# Recognition of a GIY-YIG domain protein by a nanobody

The target is a GIY-YIG domain-containing protein from an unclassified member of the Chloroflexota, and the sequence used may be a single domain of it.

Target sequence: MTFYIYILLCADETYYTGLTSDLTRRLREHTSGKDHRAFTYSRRPVKLVWFEEIGDKETARLREKQVKNMRREKKEALAQNGKDSLEDALKSLDKGQRFKESRGNSG

Starting nanobody sequence: QVQLVESGGGLVQPGGSLRLSCAASGFTFSIFGMGWFRQDPGKEREFVAALDSNGRSTAYADSVKGRFTISRDNAKNTLYLQMNNPKPEDTAVYYCARGIGNAPYIPEENFSYWGQGTQVTVSS

This is the structural model for those sequences.
């Protein structure tokens, strides 16, 4: 099972670190504003600035803790290469939907 | 299924040029960093080049800097390696690889999927 650790850059320039098994769904949730309790709800729009896939849940939990506890300067370094807007990231993920349908299911 | 299919390999003379392509399918190509590695039989796989998901940040092995250029076309789900002025020591099987995230990774352990490879032979 694949897990994703990710960093969003929020409109107030704070960084949000998250862990998910379904990156596409989670990014849509951050964009749509469905979760009024989410840290990112009042800080939209957000940008996906970094992520990493990890194949093991316990390793992913440890990695999320490491990334969440990083100082801002280190998070900025991780983010330097991936400052796509959330809209652009979702467009890219939506284009990938065809592969899931043609495969029959992705689970 | 994630698939990476390399093409464009073959025989090239020193000082010539060759462009490798890697066709990607089964995943959202435009959000992952990608890389090229190479391997001679009996030797360990060697890093060649990598770039981030949008093609803005790159990394190169010292042995290929100034001669090889990595690029991508996210609209065509294709990664490229332009090989200019190849040398006999560039002879190897070249592999396309998908990173574990969006960054230009270098260590082999930070790549999660691999192509089957394409042979490049530089005549001596």
């Amino acid at each position: 099972m694949t897990f994703y650790i990710y960093i969003l850059l929020c409109a107030d320039e704070t960084y949000y670190t998250g862990l998910t098994s379904d990156l596409t769904r989670r990014l849509r949730e951050h964009t749509s504003g469905k979760d009024h309790r989410a840290f990112t709800y009042s800080r939209r729009p957000v940008k996906l600035v970094w992520f990493e896939e990890i194949g093991d849940k316990e390793t992913a939990r440890l990695r999320e803790k490491q990334v969440k506890n990083m100082r801002r300067e280190k998070k900025e370094a991780l983010a330097q290469n991936g400052k796509d807007s959330l809209e652009d990231a979702l467009k890219s993920l939506d284009k990938g939907q065809r592969f899931k349908e043609s495969r029959g299911n992705s689970g | 299924q994630v698939q990476l299919v390399e093409s464009g390999g073959g025989l090239v003379q020193p000082g010539g040029s060759l462009r490798l392509s890697c066709a990607a399918s089964g995943f959202t190509f435009s959000i992952f960093g990608m890389g090229w590695f190479r391997q001679d039989p009996g030797k360990e796989r060697e890093f060649v080049a990598a770039l981030d998901s949008n093609g803005r940040s790159t990394a190169y092995a010292d042995s290929v800097k100034g001669r090889f250029t990595i690029s991508r076309d996210n609209a065509k789900n294709t990664l490229y390696l332009q090989m200019n002025n190849p040398k006999p020591e560039d002879t190897a099987v070249y592999y396309c690889a998908r990173g574990i995230g969006n960054a230009p990774y270098i260590p082999e352990e930070n790549f999660s999927y691999w192509g089957q490879g394409t042979q490049v032979t530089v005549s001596s």

The site combines a strand, W50 to E53, with a helical region that includes N81, S92 and L93. The nanobody's CDR1 meets target F51, S92 and L93, CDR2 meets N81, and CDR3 runs along the strand. Numbering is sequential along each chain and follows no antibody scheme.

All structures and binding effects here are computed, so they are plausible estimates and not measurements. Each step makes substitutions in the incumbent, the best nanobody so far, and is compared with it.

## Step 1. R98G

Binder R98, in CDR3, forms a salt bridge with target E53. The R98G variant is predicted to be less able to bind, and the incumbent stays. No reliable pose emerges. Glycine cannot pair with a carboxylate, so losing the charge pair is the likely cost.

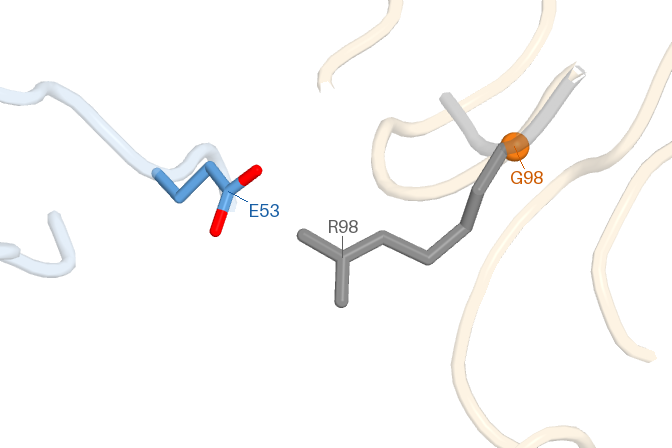
R98G laid onto the incumbent's pose near E53, with the old side chain gray, the new one orange and target residues blue. The close-ups each come from a single predicted structure, whose polar contacts are dashed; the text counts only contacts that most of the models share.

## Step 2. G99R

Binder G99, the next CDR3 residue, has no consistent contact with the target. In the G99R variant, the modelled hold on the target is weaker, and the substitution is dropped. The complex cannot be placed with confidence, and contacts do not explain why. The loop may need glycine's small size or flexibility here.

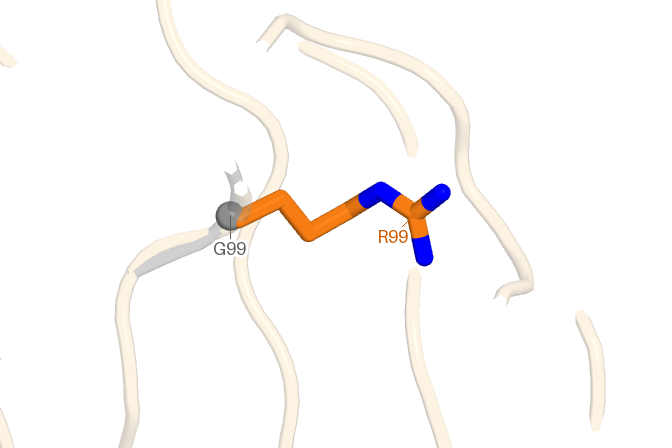
G99R laid onto the incumbent's pose, with no target residue close enough to draw.

## Step 3. S53T

Binder S53, in CDR2, only grazes target D84. S53T is classed as neutral for predicted affinity and is not kept.

The pose shifts: T53 hydrogen-bonds to target S85, while binder N54 packs against S85 and N102 against L86. Meanwhile, binder N102 loses its hydrogen bond to the target V49 backbone, and S112 loses its bond to E53. Gains on the helix appear to offset losses on the strand.

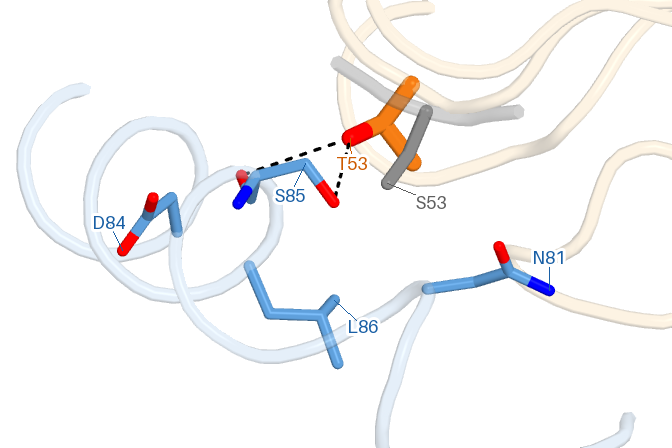
S53T with target N81, D84, S85 and L86.

## Step 4. F32G, S57T and G101L

Binder F32 in CDR1 rests on target F51, S57 in CDR2 packs against and hydrogen-bonds to N81, and G101 in CDR3 brushes F51 and E52. Evaluated together, F32G, S57T and G101L give a looser predicted binder than the incumbent, and none is kept.

The model finds no dependable pose. Removing an aromatic ring and crowding a glycine position are both plausible costs, but their shares cannot be separated from that of S57T.

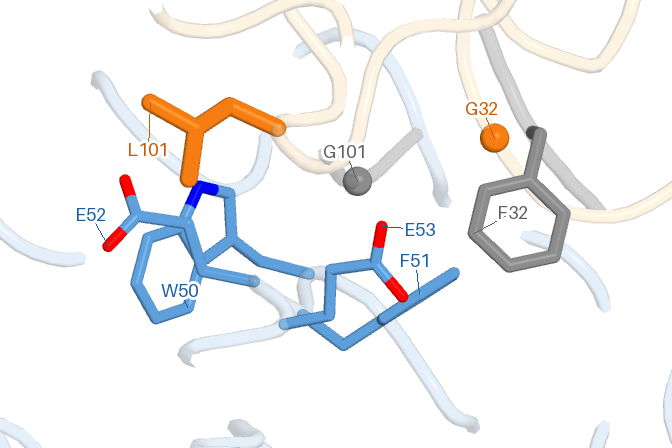
G101L and F32G laid onto the incumbent's pose beside target W50, F51, E52 and E53.

## Step 5. G101F

Binder G101, with its light touch on target F51 and E52, now changes alone. Carrying G101F, the nanobody is expected to be a weaker binder, so glycine stays. The pose is again uncertain. Together with the leucine variant, this suggests little room for bulk at position 101, despite the hydrophobic target residues nearby.

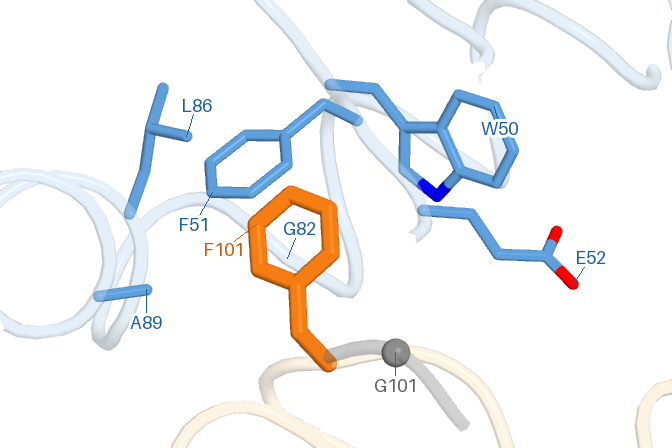
G101F with target W50, F51, E52, G82, L86 and A89.

## Step 6. I100G

Binder I100, in CDR3, packs against target E52 and makes a backbone-to-backbone hydrogen bond with E53. I100G is predicted to leave the nanobody far better able to bind, and this variant becomes the incumbent.

The nanobody adopts a different pose, in which G100 keeps the backbone bond but gives up the packing on E52. The useful part of this residue thus seems to be its main chain. Removing a branched hydrophobic group beside a glutamate may let the loop settle more comfortably, although the new pose makes a purely local explanation uncertain.

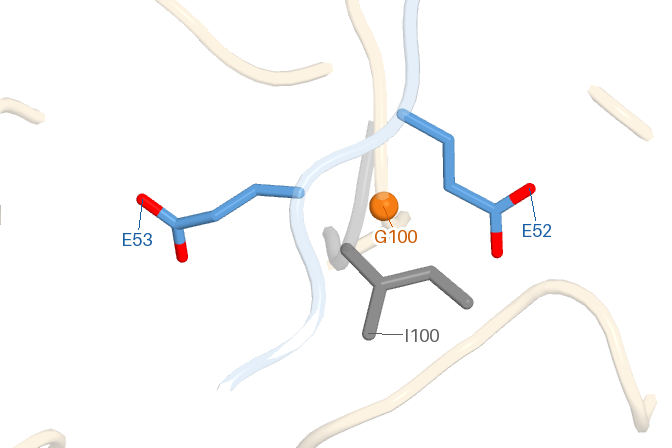
I100G with target E52 and E53.

## Step 7. I31V

In the new pose, binder I31 of CDR1 packs against target F51, S92 and L93. In the I31V variant, the computed hold is stronger, and valine is carried forward.

V31 touches the same residues, while binder T28 gains packing on target S92, and Y105 on N81. Valine remains hydrophobic and branched but is one carbon smaller, which may let CDR1 sit closer to the helix.

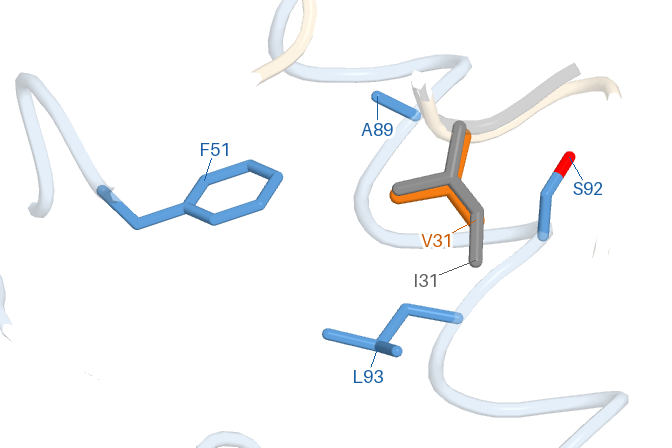
I31V with target F51, A89, S92 and L93.

## Step 8. T58A

Binder T58, in CDR2, makes no lasting contact with the target. The prediction classes T58A as affinity-neutral, and the incumbent is retained. Alanine makes no lasting contact either, so this side chain probably contributes little to recognition.

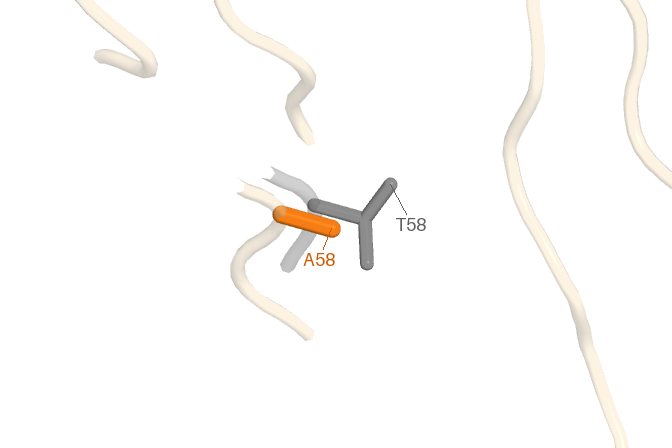
T58A, with no target residue near enough to be shown.

## Step 9. R98L

Binder R98 still forms its salt bridge with target E53. When R98L is evaluated, the result is a far looser predicted binder, and arginine stays. No credible pose is found. Leucine supplies bulk that glycine lacks, yet neither replaces arginine, which points to the positive charge as the important feature.

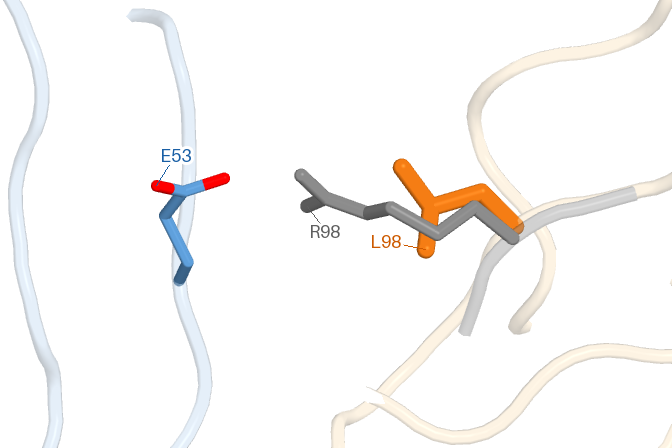
R98L laid onto the incumbent's pose beside target E53.

## Step 10. N54I, P107E and S112G

Binder N54, in CDR2, packs against target S85 and hydrogen-bonds to D88. In CDR3, neither P107 nor S112 has a stable target contact in this pose. Carrying N54I, P107E and S112G, the nanobody is expected to be a stronger binder, and all three enter the incumbent.

I54 packs against both S85 and D88, while E107 and G112 remain without steady contacts. Binder N102 gains a hydrogen bond from its backbone to S85. In exchange, binder D52 loses its hydrogen bond to S85, and Y105 loses both a hydrogen bond to W50 and its packing on N81. Isoleucine may cover the helix surface better, but no variant isolates it, so the gain belongs to the group.

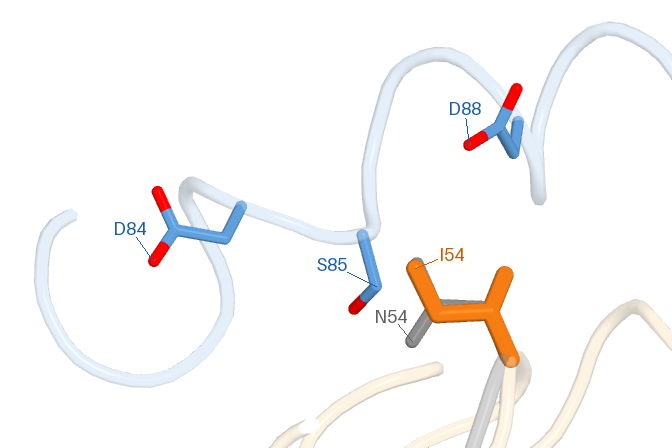
N54I with target D84, S85 and D88.

## Step 11. D52Q

Binder D52, in CDR2, packs against target S85. The D52Q variant is predicted to be far less able to bind and is set aside. It yields no trustworthy pose. Glutamine is longer and uncharged, and either difference could disturb the fit against the helix or the shape of the loop.

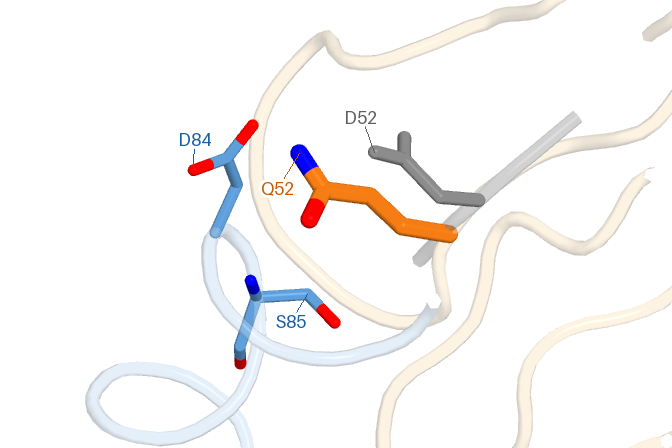
D52Q with target D84 and S85.

## Step 12. V31S, D52T and Y113N

Binder V31 sits against target F51, S92 and L93, D52 lies on S85, and Y113 in CDR3 skims E53 and G55. With V31S, D52T and Y113N, the modelled hold is much weaker, and the incumbent stands.

No pose is well defined. Serine would put a polar group on a largely hydrophobic patch, and threonine, like glutamine, removes the aspartate's charge. No single substitution can be assigned the loss.

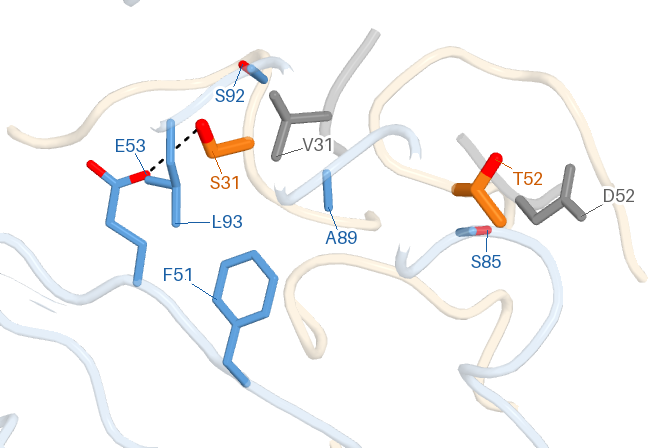
V31S and D52T with target F51, E53, S85, A89, S92 and L93.

## Step 13. Y113F

Binder Y113 makes only glancing contact with target E53 and G55. Y113F is classed as reducing predicted affinity, so tyrosine stays. F113 still brushes E53 but no longer reaches G55. The hydroxyl may suit this polar edge of the site, though such faint contacts hardly explain the result.

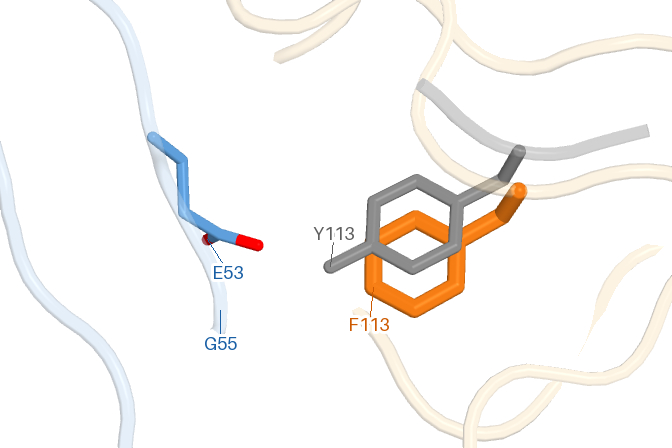
Y113F with target E53 and G55.

## Step 14. F32D, S53G and G100P

Binder F32 now packs against target E53, S53 lightly touches S85 and A89, and G100 makes its backbone bond with E53. Evaluated as a set, F32D, S53G and G100P give a far looser predicted binder and are discarded.

The model settles on no clear pose. Aspartate would bring a negative charge next to target E53, while proline restricts the backbone and has no amide hydrogen to donate. Either could be costly, but the effects are not separated.

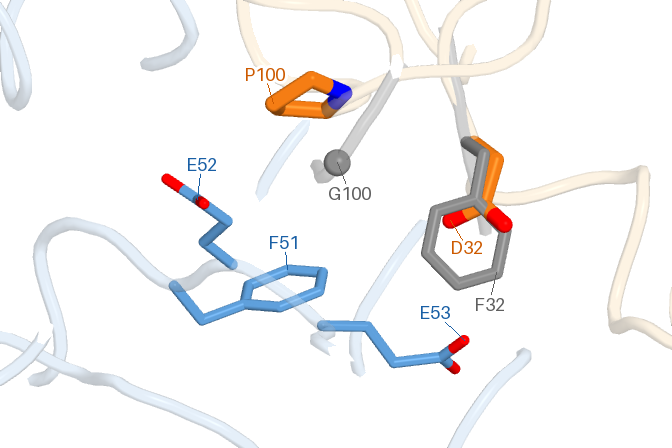
G100P and F32D laid onto the incumbent's pose beside target F51, E52 and E53.

## Step 15. F32W

Binder F32, whose ring lies against target E53, is next changed alone. Carrying F32W, the nanobody is expected to bind much more weakly, and the substitution is not adopted. The pose is unresolved. Tryptophan preserves aromatic character, but its larger ring system may not fit the space.

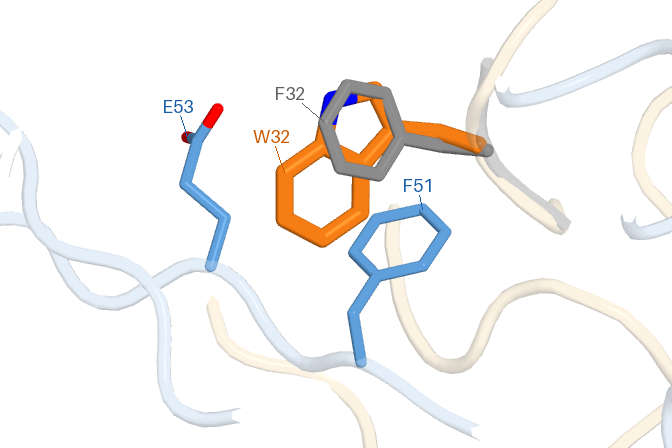
F32W laid onto the incumbent's pose beside target F51 and E53.

## Step 16. F32L

The same binder residue, F32, packed against target E53, is replaced by leucine. The F32L variant is predicted to be far less able to bind, and phenylalanine stays. There is no reliable pose to inspect. Since neither a larger aromatic nor a smaller aliphatic side chain serves, the position probably depends on the size and flat shape of the phenyl ring.

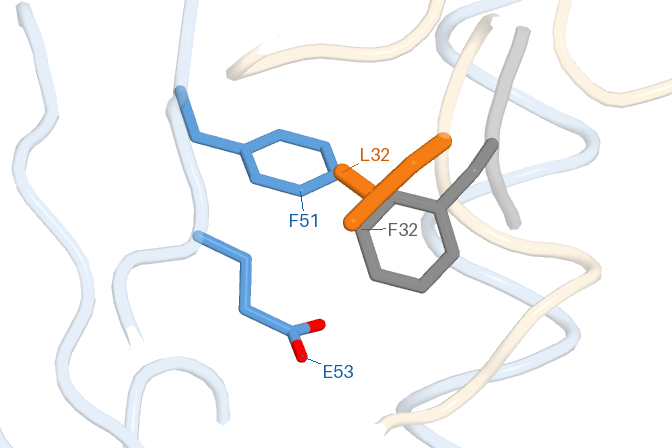
F32L with target F51 and E53.

## What the target asks of a binder

The best design is the incumbent from step 10, carrying I31V, N54I, I100G, P107E and S112G. It is predicted to bind far better than the starting nanobody, with a confidently modelled interface.

Final nanobody sequence: QVQLVESGGGLVQPGGSLRLSCAASGFTFSVFGMGWFRQDPGKEREFVAALDSIGRSTAYADSVKGRFTISRDNAKNTLYLQMNNPKPEDTAVYYCARGGGNAPYIEEENFGYWGQGTQVTVSS

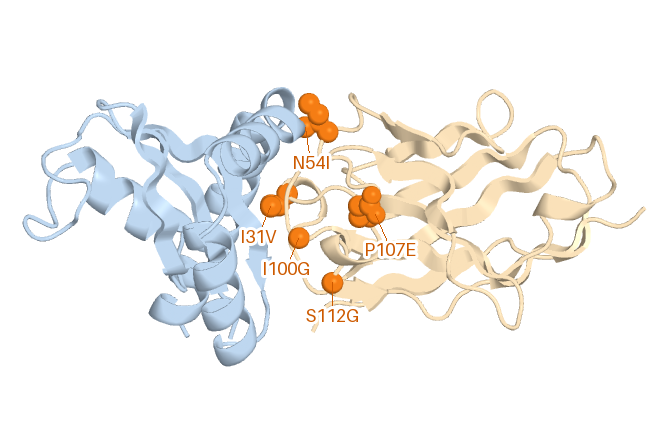
The final complex, with the target pale blue, the nanobody pale orange and side chains that differ from the start as orange spheres.

On the strand, the predictions favor surrounding target E53 with a salt bridge from binder R98, a backbone hydrogen bond from G100 and packing from F32. They favor a compact hydrophobic residue, valine, at binder position 31 against target F51, S92 and L93. Nearby, binder T28 packs against S92 and S30 hydrogen-bonds to it.

On the helical side, the favored design places binder D52 against target S85, and I54 against S85 and D88, although isoleucine is supported only as part of a group. Binder N102 hydrogen-bonds to S85 and the G82 backbone and packs against L86 and A89, while A103 rests on N81. Neither of these two is varied, so the evidence for them is structural only.

The predictions argue against removing the charge at binder position 98, placing large side chains at positions 99 to 101, replacing F32 or D52, and removing the hydroxyl of Y113. They favor a small, flexible stretch of CDR3 that meets the strand through its backbone, supported by closely fitted side chains.